# Reading the interface of a minibinder for an OmpA family protein

The starting design is an 89-residue helical minibinder that lays its first helix across an OmpA family protein from an unclassified Roseateles. The target sequence may represent just one domain of that protein.

Target: MKYLTRFLLPLLLLLLAACQQLPPAPSAAPPRWTEAQVQALRSLGFSSEDGEEWSLNLAASLLFDFDSERLKPQQMQQLEQVGRTLAGVGVPGLRIEGHSDNVGDADYNRRLSLRRAGSVAQALAAAGLQADKLPTQGFGSAKPIADNASESGRAQNRRVVLIAPSL

Starting design: MSEEENEKIYEAYPRLLKAIKEVDKKGIRDEEEIRRELRKAFGEPSEEAARYARRALEAMKKHPERKGLGKIPPELREAYFRALERLLR

Structure prediction before any mutation:
Amino acid sequence: MKYLTRFLLPLLLLLLAACQQLPPAPSAAPPRWTEAQVQALRSLGFSSEDGEEWSLNLAASLLFDFDSERLKPQQMQQLEQVGRTLAGVGVPGLRIEGHSDNVGDADYNRRLSLRRAGSVAQALAAAGLQADKLPTQGFGSAKPIADNASESGRAQNRRVVLIAPSL
Amino acid sequence: MSEEENEKIYEAYPRLLKAIKEVDKKGIRDEEEIRRELRKAFGEPSEEAARYARRALEAMKKHPERKGLGKIPPELREAYFRALERLLR
């Protein structure tokens, strides 16, 4: 009787240790955004539908004068702060998309939208994001988010989009 | 310049371009008739609205091809610009 209780206690501790180790570790899935990264993205005004890709729309009229790709000085400083904040929490980079309304020459608008995306990427790179992690695209009027028939819609389409893609 | 002022220049630009294209479709060569038709198409802006429209017109004059006027012959473009400058004074 004393020997049976002596073996059962070590076996029970082994079974408890095995049960505590039996729940599989979460799958070794690709890293998700950390809580600190999500908080930084939200605090900067980024939004996400799925928690994986985050985006921020910036009005072109806020960033640039009419028909210009030159950042206004105040907006350059704000973009540098965005870059510092995101670099500080380990966000690896952003995709930068330029967009226009449909008024004027389509090819020129595409090229201006690309140059605008480039100006934004340069401001972010000056602040700690790596330039090769800031790919740029210019879409001109190819991807409207509002109706180009109204001035309100055209104003919404004239934008630069910052995208933190899925990890 | 403020974002609000910048938006008013953006608003004036398509109005100017629309007015030019509407009149250009008519095939008018007479400069007095062009002037009358542009006044009808663009309307009577306030003094403030005219100021922003003049800024947009300056950009159109500098690079007409980039601003959607590349298919209009240069002499005809100049007639449109003269008429709009008078309208916006």

Along that helix, the binder's Glu3, Asn6 and Glu7 gather around the target's Ser61, and Glu7 forms a salt bridge with the target's Arg158. The binder's Ile9, Tyr10 and Tyr13, joined by Ala59 from the third helix, rest against the target's Phe66, while Tyr13 and Pro14 meet the target's Val103. In a binder loop, Arg66 reaches the target's Asp105 and Tyr108, and Lys67 pairs with the target's Asp67.

All structures and binding effects here come from computation, not measurement. Each trial makes a substitution in the current lead, the best design up to that point, and is judged against it.

1. How does Arg66→Ile look for binding? Very poor: predicted binding deteriorates sharply. In the binder's loop, Arg66 lies against the target's Tyr108 and makes a backbone-to-backbone hydrogen bond with the target's Asp105. Isoleucine keeps the Tyr108 contact, but the hydrogen bond disappears. A side chain can influence a backbone bond by changing the local shape, and isoleucine, which branches close to the backbone, may pull the loop out of alignment. The starting design remains the current lead.

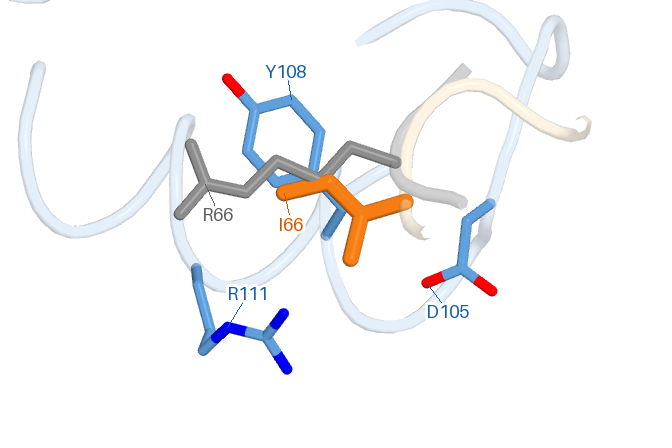
Arg66→Ile near the target's Asp105, Tyr108 and Arg111, with the old side chain in gray, the new one in orange and target residues in blue. These views use one predicted model apiece and draw its polar contacts as dashes; the description keeps to bonds found in a majority of the models.

2. Is Asn6→Ile bad news for binding? Yes, binding is predicted to suffer badly. From the binder's first helix, Asn6 hydrogen-bonds to the target's backbone at Ser61, Phe64 and Phe66, and also touches Asp65. The isoleucine variant has no reliable modelled placement, so its contacts are unknown. A reasonable inference is that a bulky hydrocarbon side chain suits this polar spot poorly, since it would cover backbone groups without offering them a partner.

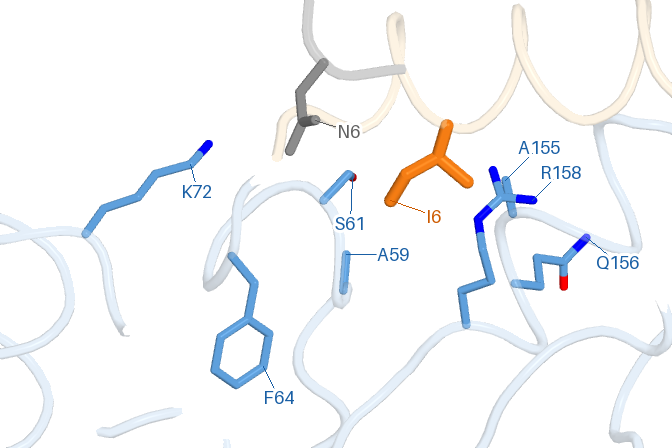
Asn6→Ile, laid onto the earlier design's pose, near the target's Ser61, Phe64, Lys72 and Arg158.

3. Relative to the current lead, is the Leu17→Ile variant a tighter or a looser binder? Looser, by prediction. The binder's Leu17, farther along the first helix, only grazes the target's Val103 and Gly104, and isoleucine makes no consistent contact with the target. The two side chains are the same size, but isoleucine branches earlier and is less comfortable in a helix. Shorter reach or a disturbed helix could account for the loss, though such faint contacts settle little.

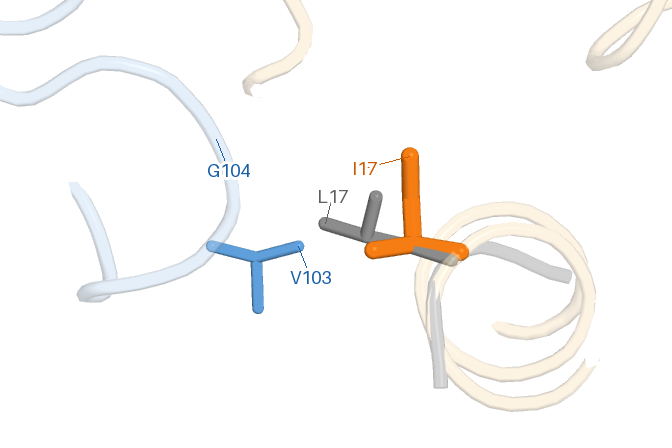
Leu17→Ile beside the target's Val103 and Gly104.

4. Does Ile9→Tyr make this a better or a worse binder? A much worse one, in the prediction. Ile9 of the binder's first helix gives the target's Phe66 a compact nonpolar surface to lean on. With tyrosine, the complex cannot be modelled with confidence. Pairing aromatic rings can be favorable, but other binder side chains already surround Phe66, and there may be no room for a long, rigid ring with a polar tip.

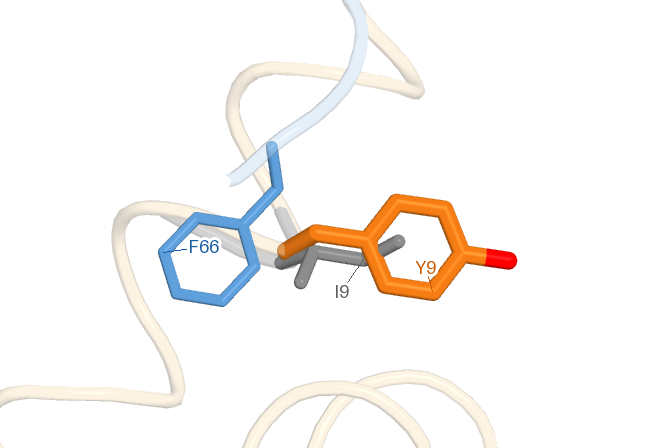
Ile9→Tyr next to the target's Phe66.

5. Does the Tyr10→Arg variant gain or lose affinity for the target? It loses a great deal of predicted affinity. The binder's Tyr10 sits in the middle of the contact face, touching the target's Ser61, Phe66 and Arg158 and hydrogen-bonding to its Arg116. No dependable pose emerges for the arginine variant. The substitution removes a broad ring and would bring positive charge close to the target's arginines, and either effect could be costly.

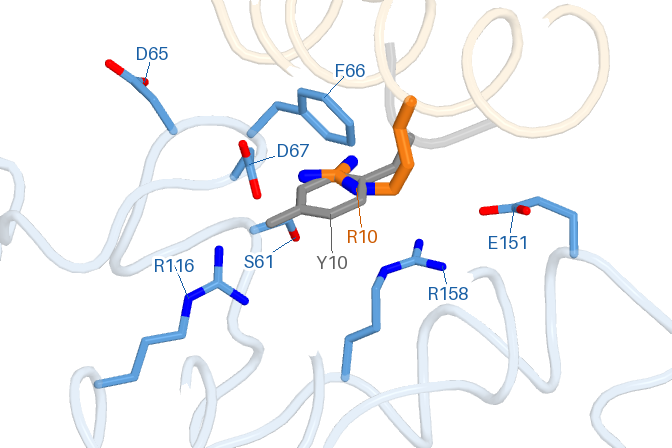
Tyr10→Arg among the target's Ser61, Phe66, Arg116 and Arg158.

6. What is the likely effect of Asn6→Ser? Likely a gain in binding. Serine gives up the hydrogen bonds that the binder's asparagine makes to the target's backbone, stays against the target's Ser61, and bonds instead to its Asp65 and Lys72. Elsewhere, the binder's Glu11 comes close to the target's Glu151, a pairing of like charges that is unlikely to help. Taken with the isoleucine result, this suggests that position 6 favors a small polar side chain and does not depend on asparagine's particular bonds. The Ser6 variant becomes the current lead.

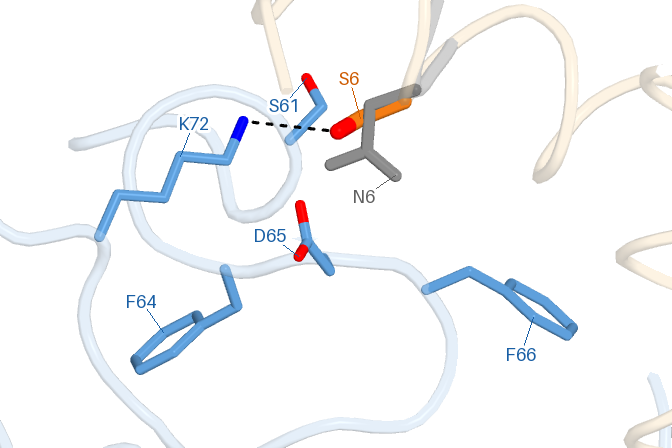
Asn6→Ser near the target's Ser61, Asp65, Phe66 and Lys72.

7. How does Ala59→Gly look for binding? Poor, with a steep fall in predicted binding. The binder's Ala59 sets its methyl group against the target's Phe66 from the third helix, whereas glycine hardly reaches the ring. Removing the methyl probably leaves a gap in the nonpolar wall around Phe66. Glycine's flexibility may also loosen the helix, so even this tiny side chain could be doing two jobs.

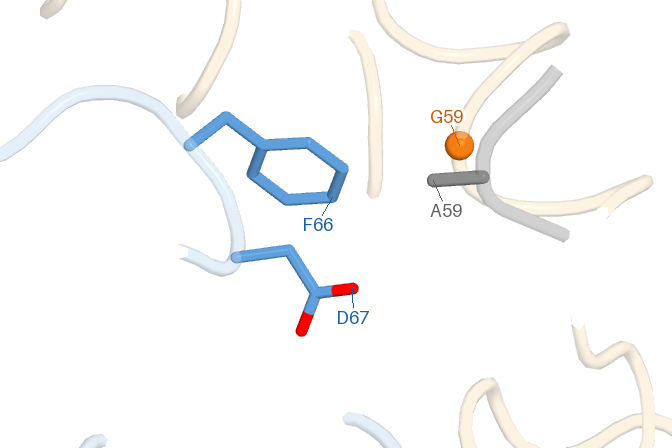
Ala59→Gly beside the target's Phe66 and Asp67.

8. Is Glu65→Asn bad news for binding? Yes, the predicted damage is large. Glu65 lies in the binder's loop and merely brushes the target's Asp105, and the asparagine variant yields no trustworthy pose. Removing a negative charge near an aspartate might seem helpful, so the contacts do not explain this result. One possibility is that the glutamate helps shape the loop that presents the binder's Arg66.

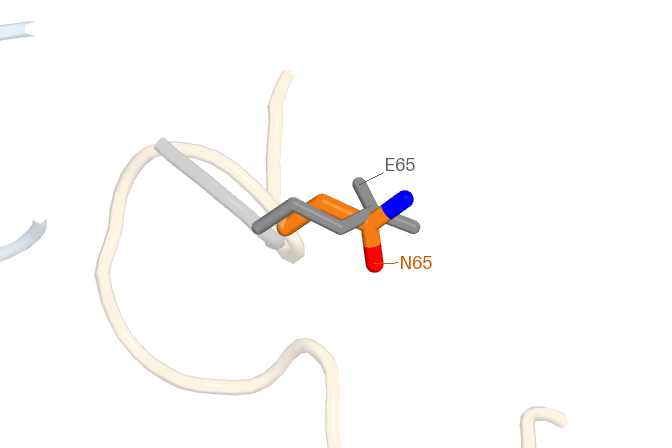
Glu65→Asn, with no target residue close enough to be drawn.

9. Compared with the current lead, does the Tyr13→Val variant bind more tightly or more loosely? More loosely, as computed. Tyr13, in the binder's first helix, spans the target's Phe66 and Val103, while valine reaches only Phe66. Other contacts shift too. The binder's Glu3 gains a hydrogen bond to the target's Ser61, and its Tyr10 gains one to the backbone of the target's Asp67 but leaves Ser61. The binder's Ser6 loses its bond to the target's Lys72, and its Glu11 moves away from the target's Glu151. The simplest reading is that position 13 needs enough length to bridge the two nonpolar patches.

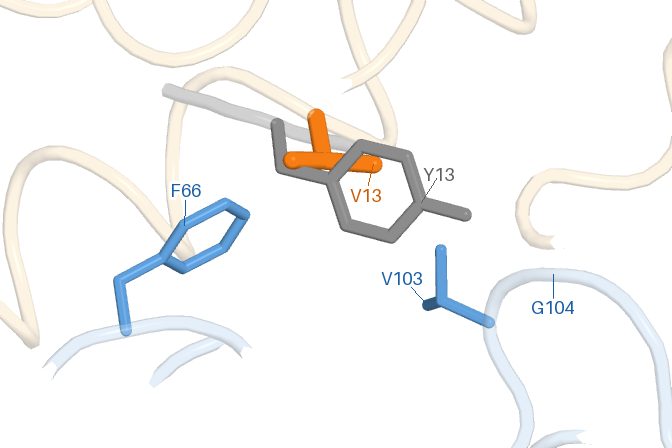
Tyr13→Val near the target's Phe66, Val103 and Gly104.

10. Does Lys67→His turn the design into a better or a worse binder? A better one, by prediction. The binder's Lys67 lies against the target's Asp67 and forms a salt bridge with it. Histidine drops that bridge and only skims the target's Asp67, Gly104 and Asp105. Meanwhile, the binder's Glu3 gains a hydrogen bond to the target's Ser61, Ser6 loses its bond to the target's Lys72, Tyr10 leaves Ser61, and Glu11 parts from the like-charged Glu151 of the target. These contacts give no clear reason for the gain, although exposed salt bridges are often worth little because water competes for both partners. His67 joins Ser6 in the current lead.

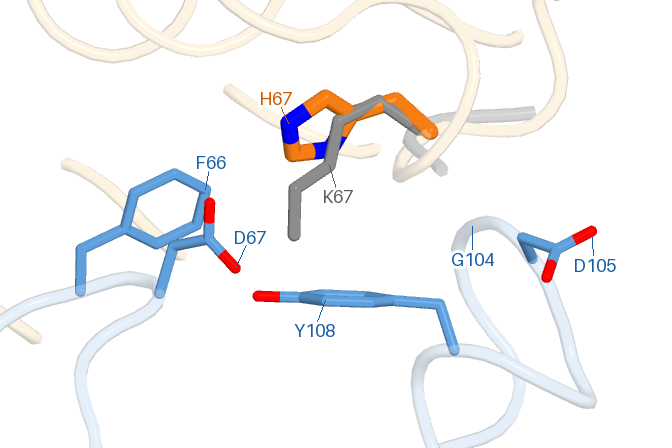
Lys67→His near the target's Asp67, Gly104 and Asp105.

11. Does the Pro14→Lys variant gain or lose affinity? Its predicted affinity drops heavily. Pro14, in the binder's first helix, rests on the target's Val103, and the lysine variant cannot be placed reliably. A long, charged side chain is probably a poor match for this small nonpolar contact. It could also be repelled by the target's nearby Arg154 and Arg158.

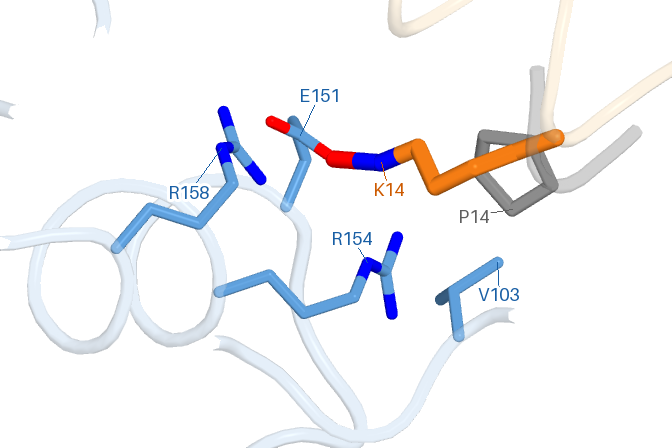
Pro14→Lys near the target's Val103, Glu151, Arg154 and Arg158.

12. What is the likely effect of His67→Asn? Likely a large loss in binding. The binder's His67 makes only glancing contact with the target's Asp67, Gly104 and Asp105, yet with asparagine the modelled arrangement becomes uncertain. Such light contacts do not account for so large a change. Lysine and histidine are both larger than asparagine and can carry positive charge, which may matter beside these aspartates or for the shape of the loop.

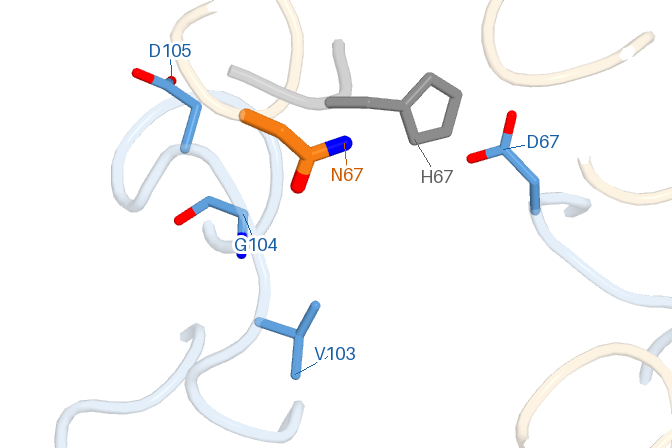
His67→Asn near the target's Asp67, Val103, Gly104 and Asp105.

13. How does Met1→His look for binding? Unremarkable, with predicted binding about the same. At the tip of the binder, Met1 touches the target's Asp65 and uses its backbone to hydrogen-bond to the target's Lys72. Histidine keeps that bond and loses the Asp65 contact. The binder's Ser6 regains its bond to Lys72, while its Glu3 loses the one to the target's Ser61. The side chain at this end seems to matter little, and the current lead keeps methionine.

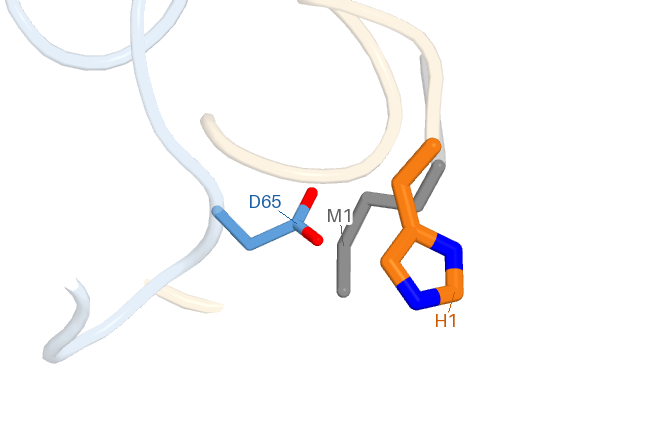
Met1→His beside the target's Asp65.

14. Is Tyr10→Leu bad news for binding? Yes, binding is expected to weaken greatly. In the current lead, the binder's Tyr10 presses against the target's Phe66 and Arg158, and leucine touches the same residues. The only contact lost is elsewhere, the hydrogen bond from the binder's Glu3 to the target's Ser61. Having the same neighbors does not guarantee the same fit, however. Since arginine also fares badly here, the site probably favors tyrosine's flat ring, and perhaps the hydroxyl that reaches the target's Arg116 in the starting design.

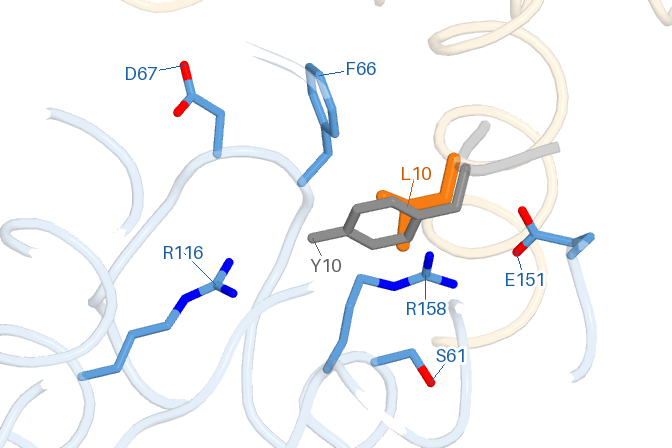
Tyr10→Leu among the target's Ser61, Phe66, Arg116 and Arg158.

15. Relative to the current lead, is the Leu17→Arg variant tighter or looser? Far looser, in the prediction. The binder's Leu17 sits at the rim of the interface, just reaching the target's Val103 and Gly104, and arginine leaves the complex without a convincing pose. Those slight contacts alone do not explain the loss. Because isoleucine is also unfavorable, leucine's particular shape may help support the binder's own fold.

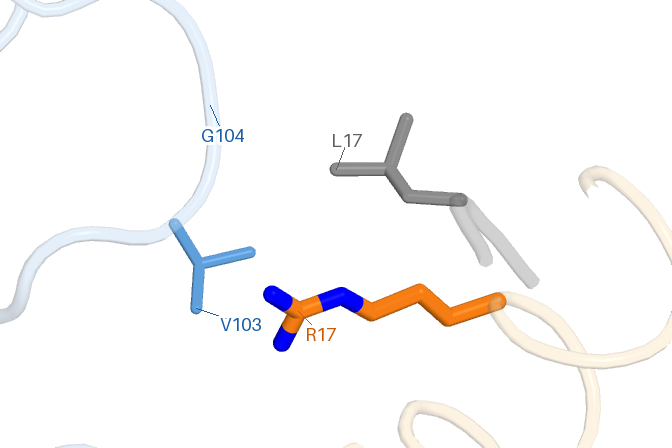
Leu17→Arg, laid onto the earlier design's pose, beside the target's Val103 and Gly104.

16. Does Pro14→Ala make for a better or a worse binder? A better one, as modelled. Alanine keeps the binder's contact with the target's Val103. The binder's Glu7 recovers its contact with the target's Ser61 and its salt bridge to Arg158, though it also nears the target's like-charged Glu151, and the binder's Glu3 loses its hydrogen bond to Ser61. Alanine restores the backbone NH that proline lacks and may let the helix settle more favorably. Lysine would restore that NH too, so staying small and nonpolar appears to be important. Ala14 is carried forward.

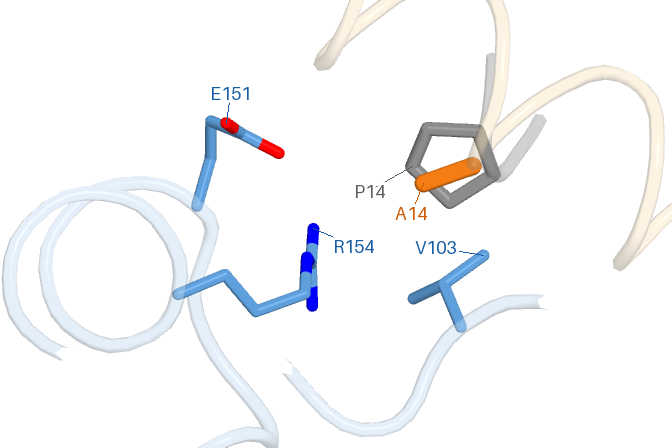
Pro14→Ala near the target's Val103, Glu151 and Arg154.

The best design overall carries Asn6→Ser + Pro14→Ala + Lys67→His. It is predicted to bind far better than the starting design, and its interface is modelled with confidence.

Final design: MSEEESEKIYEAYARLLKAIKEVDKKGIRDEEEIRRELRKAFGEPSEEAARYARRALEAMKKHPERHGLGKIPPELREAYFRALERLLR

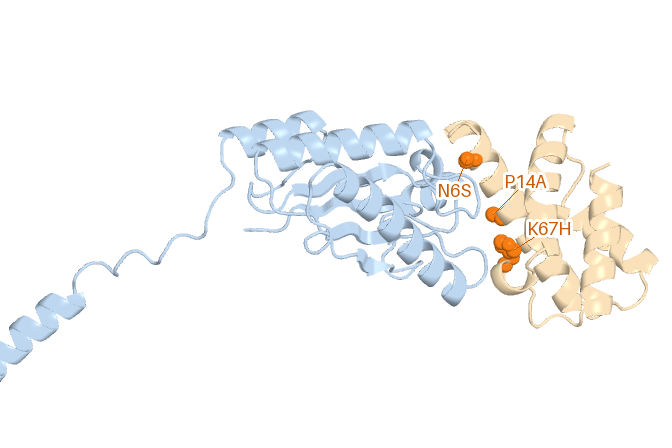
The whole final complex, with the target in pale blue, the binder in pale orange and the side chains that differ from the start as orange spheres.

The predictions favor a binder that fits closely around the target's Phe66 and extends to its Val103. On the binder, that means compact isoleucine at position 9, tyrosine's ring at 10, a side chain as long as tyrosine at 13, small nonpolar alanine at 14 and alanine's methyl at 59. Near the target's Ser61 and Asp65, they favor small, polar serine at binder position 6, with the binder's Glu7 alongside to pair with the target's Arg158. In the binder's loop, they favor Arg66 against the target's Asp105 and Tyr108, flanked by Glu65 and His67. Those two neighbors, like the binder's Leu17, are sensitive to change despite making little contact, whereas position 1 tolerates histidine.

The predictions disfavor a greasy side chain at binder position 6, extra bulk at 9, long positive side chains at 10, 14 or 17, early-branching side chains at 13, 17 or 66, and asparagine at 65 or 67. They also weigh against trimming the side chains at 10, 13 and 59 that enclose the target's Phe66.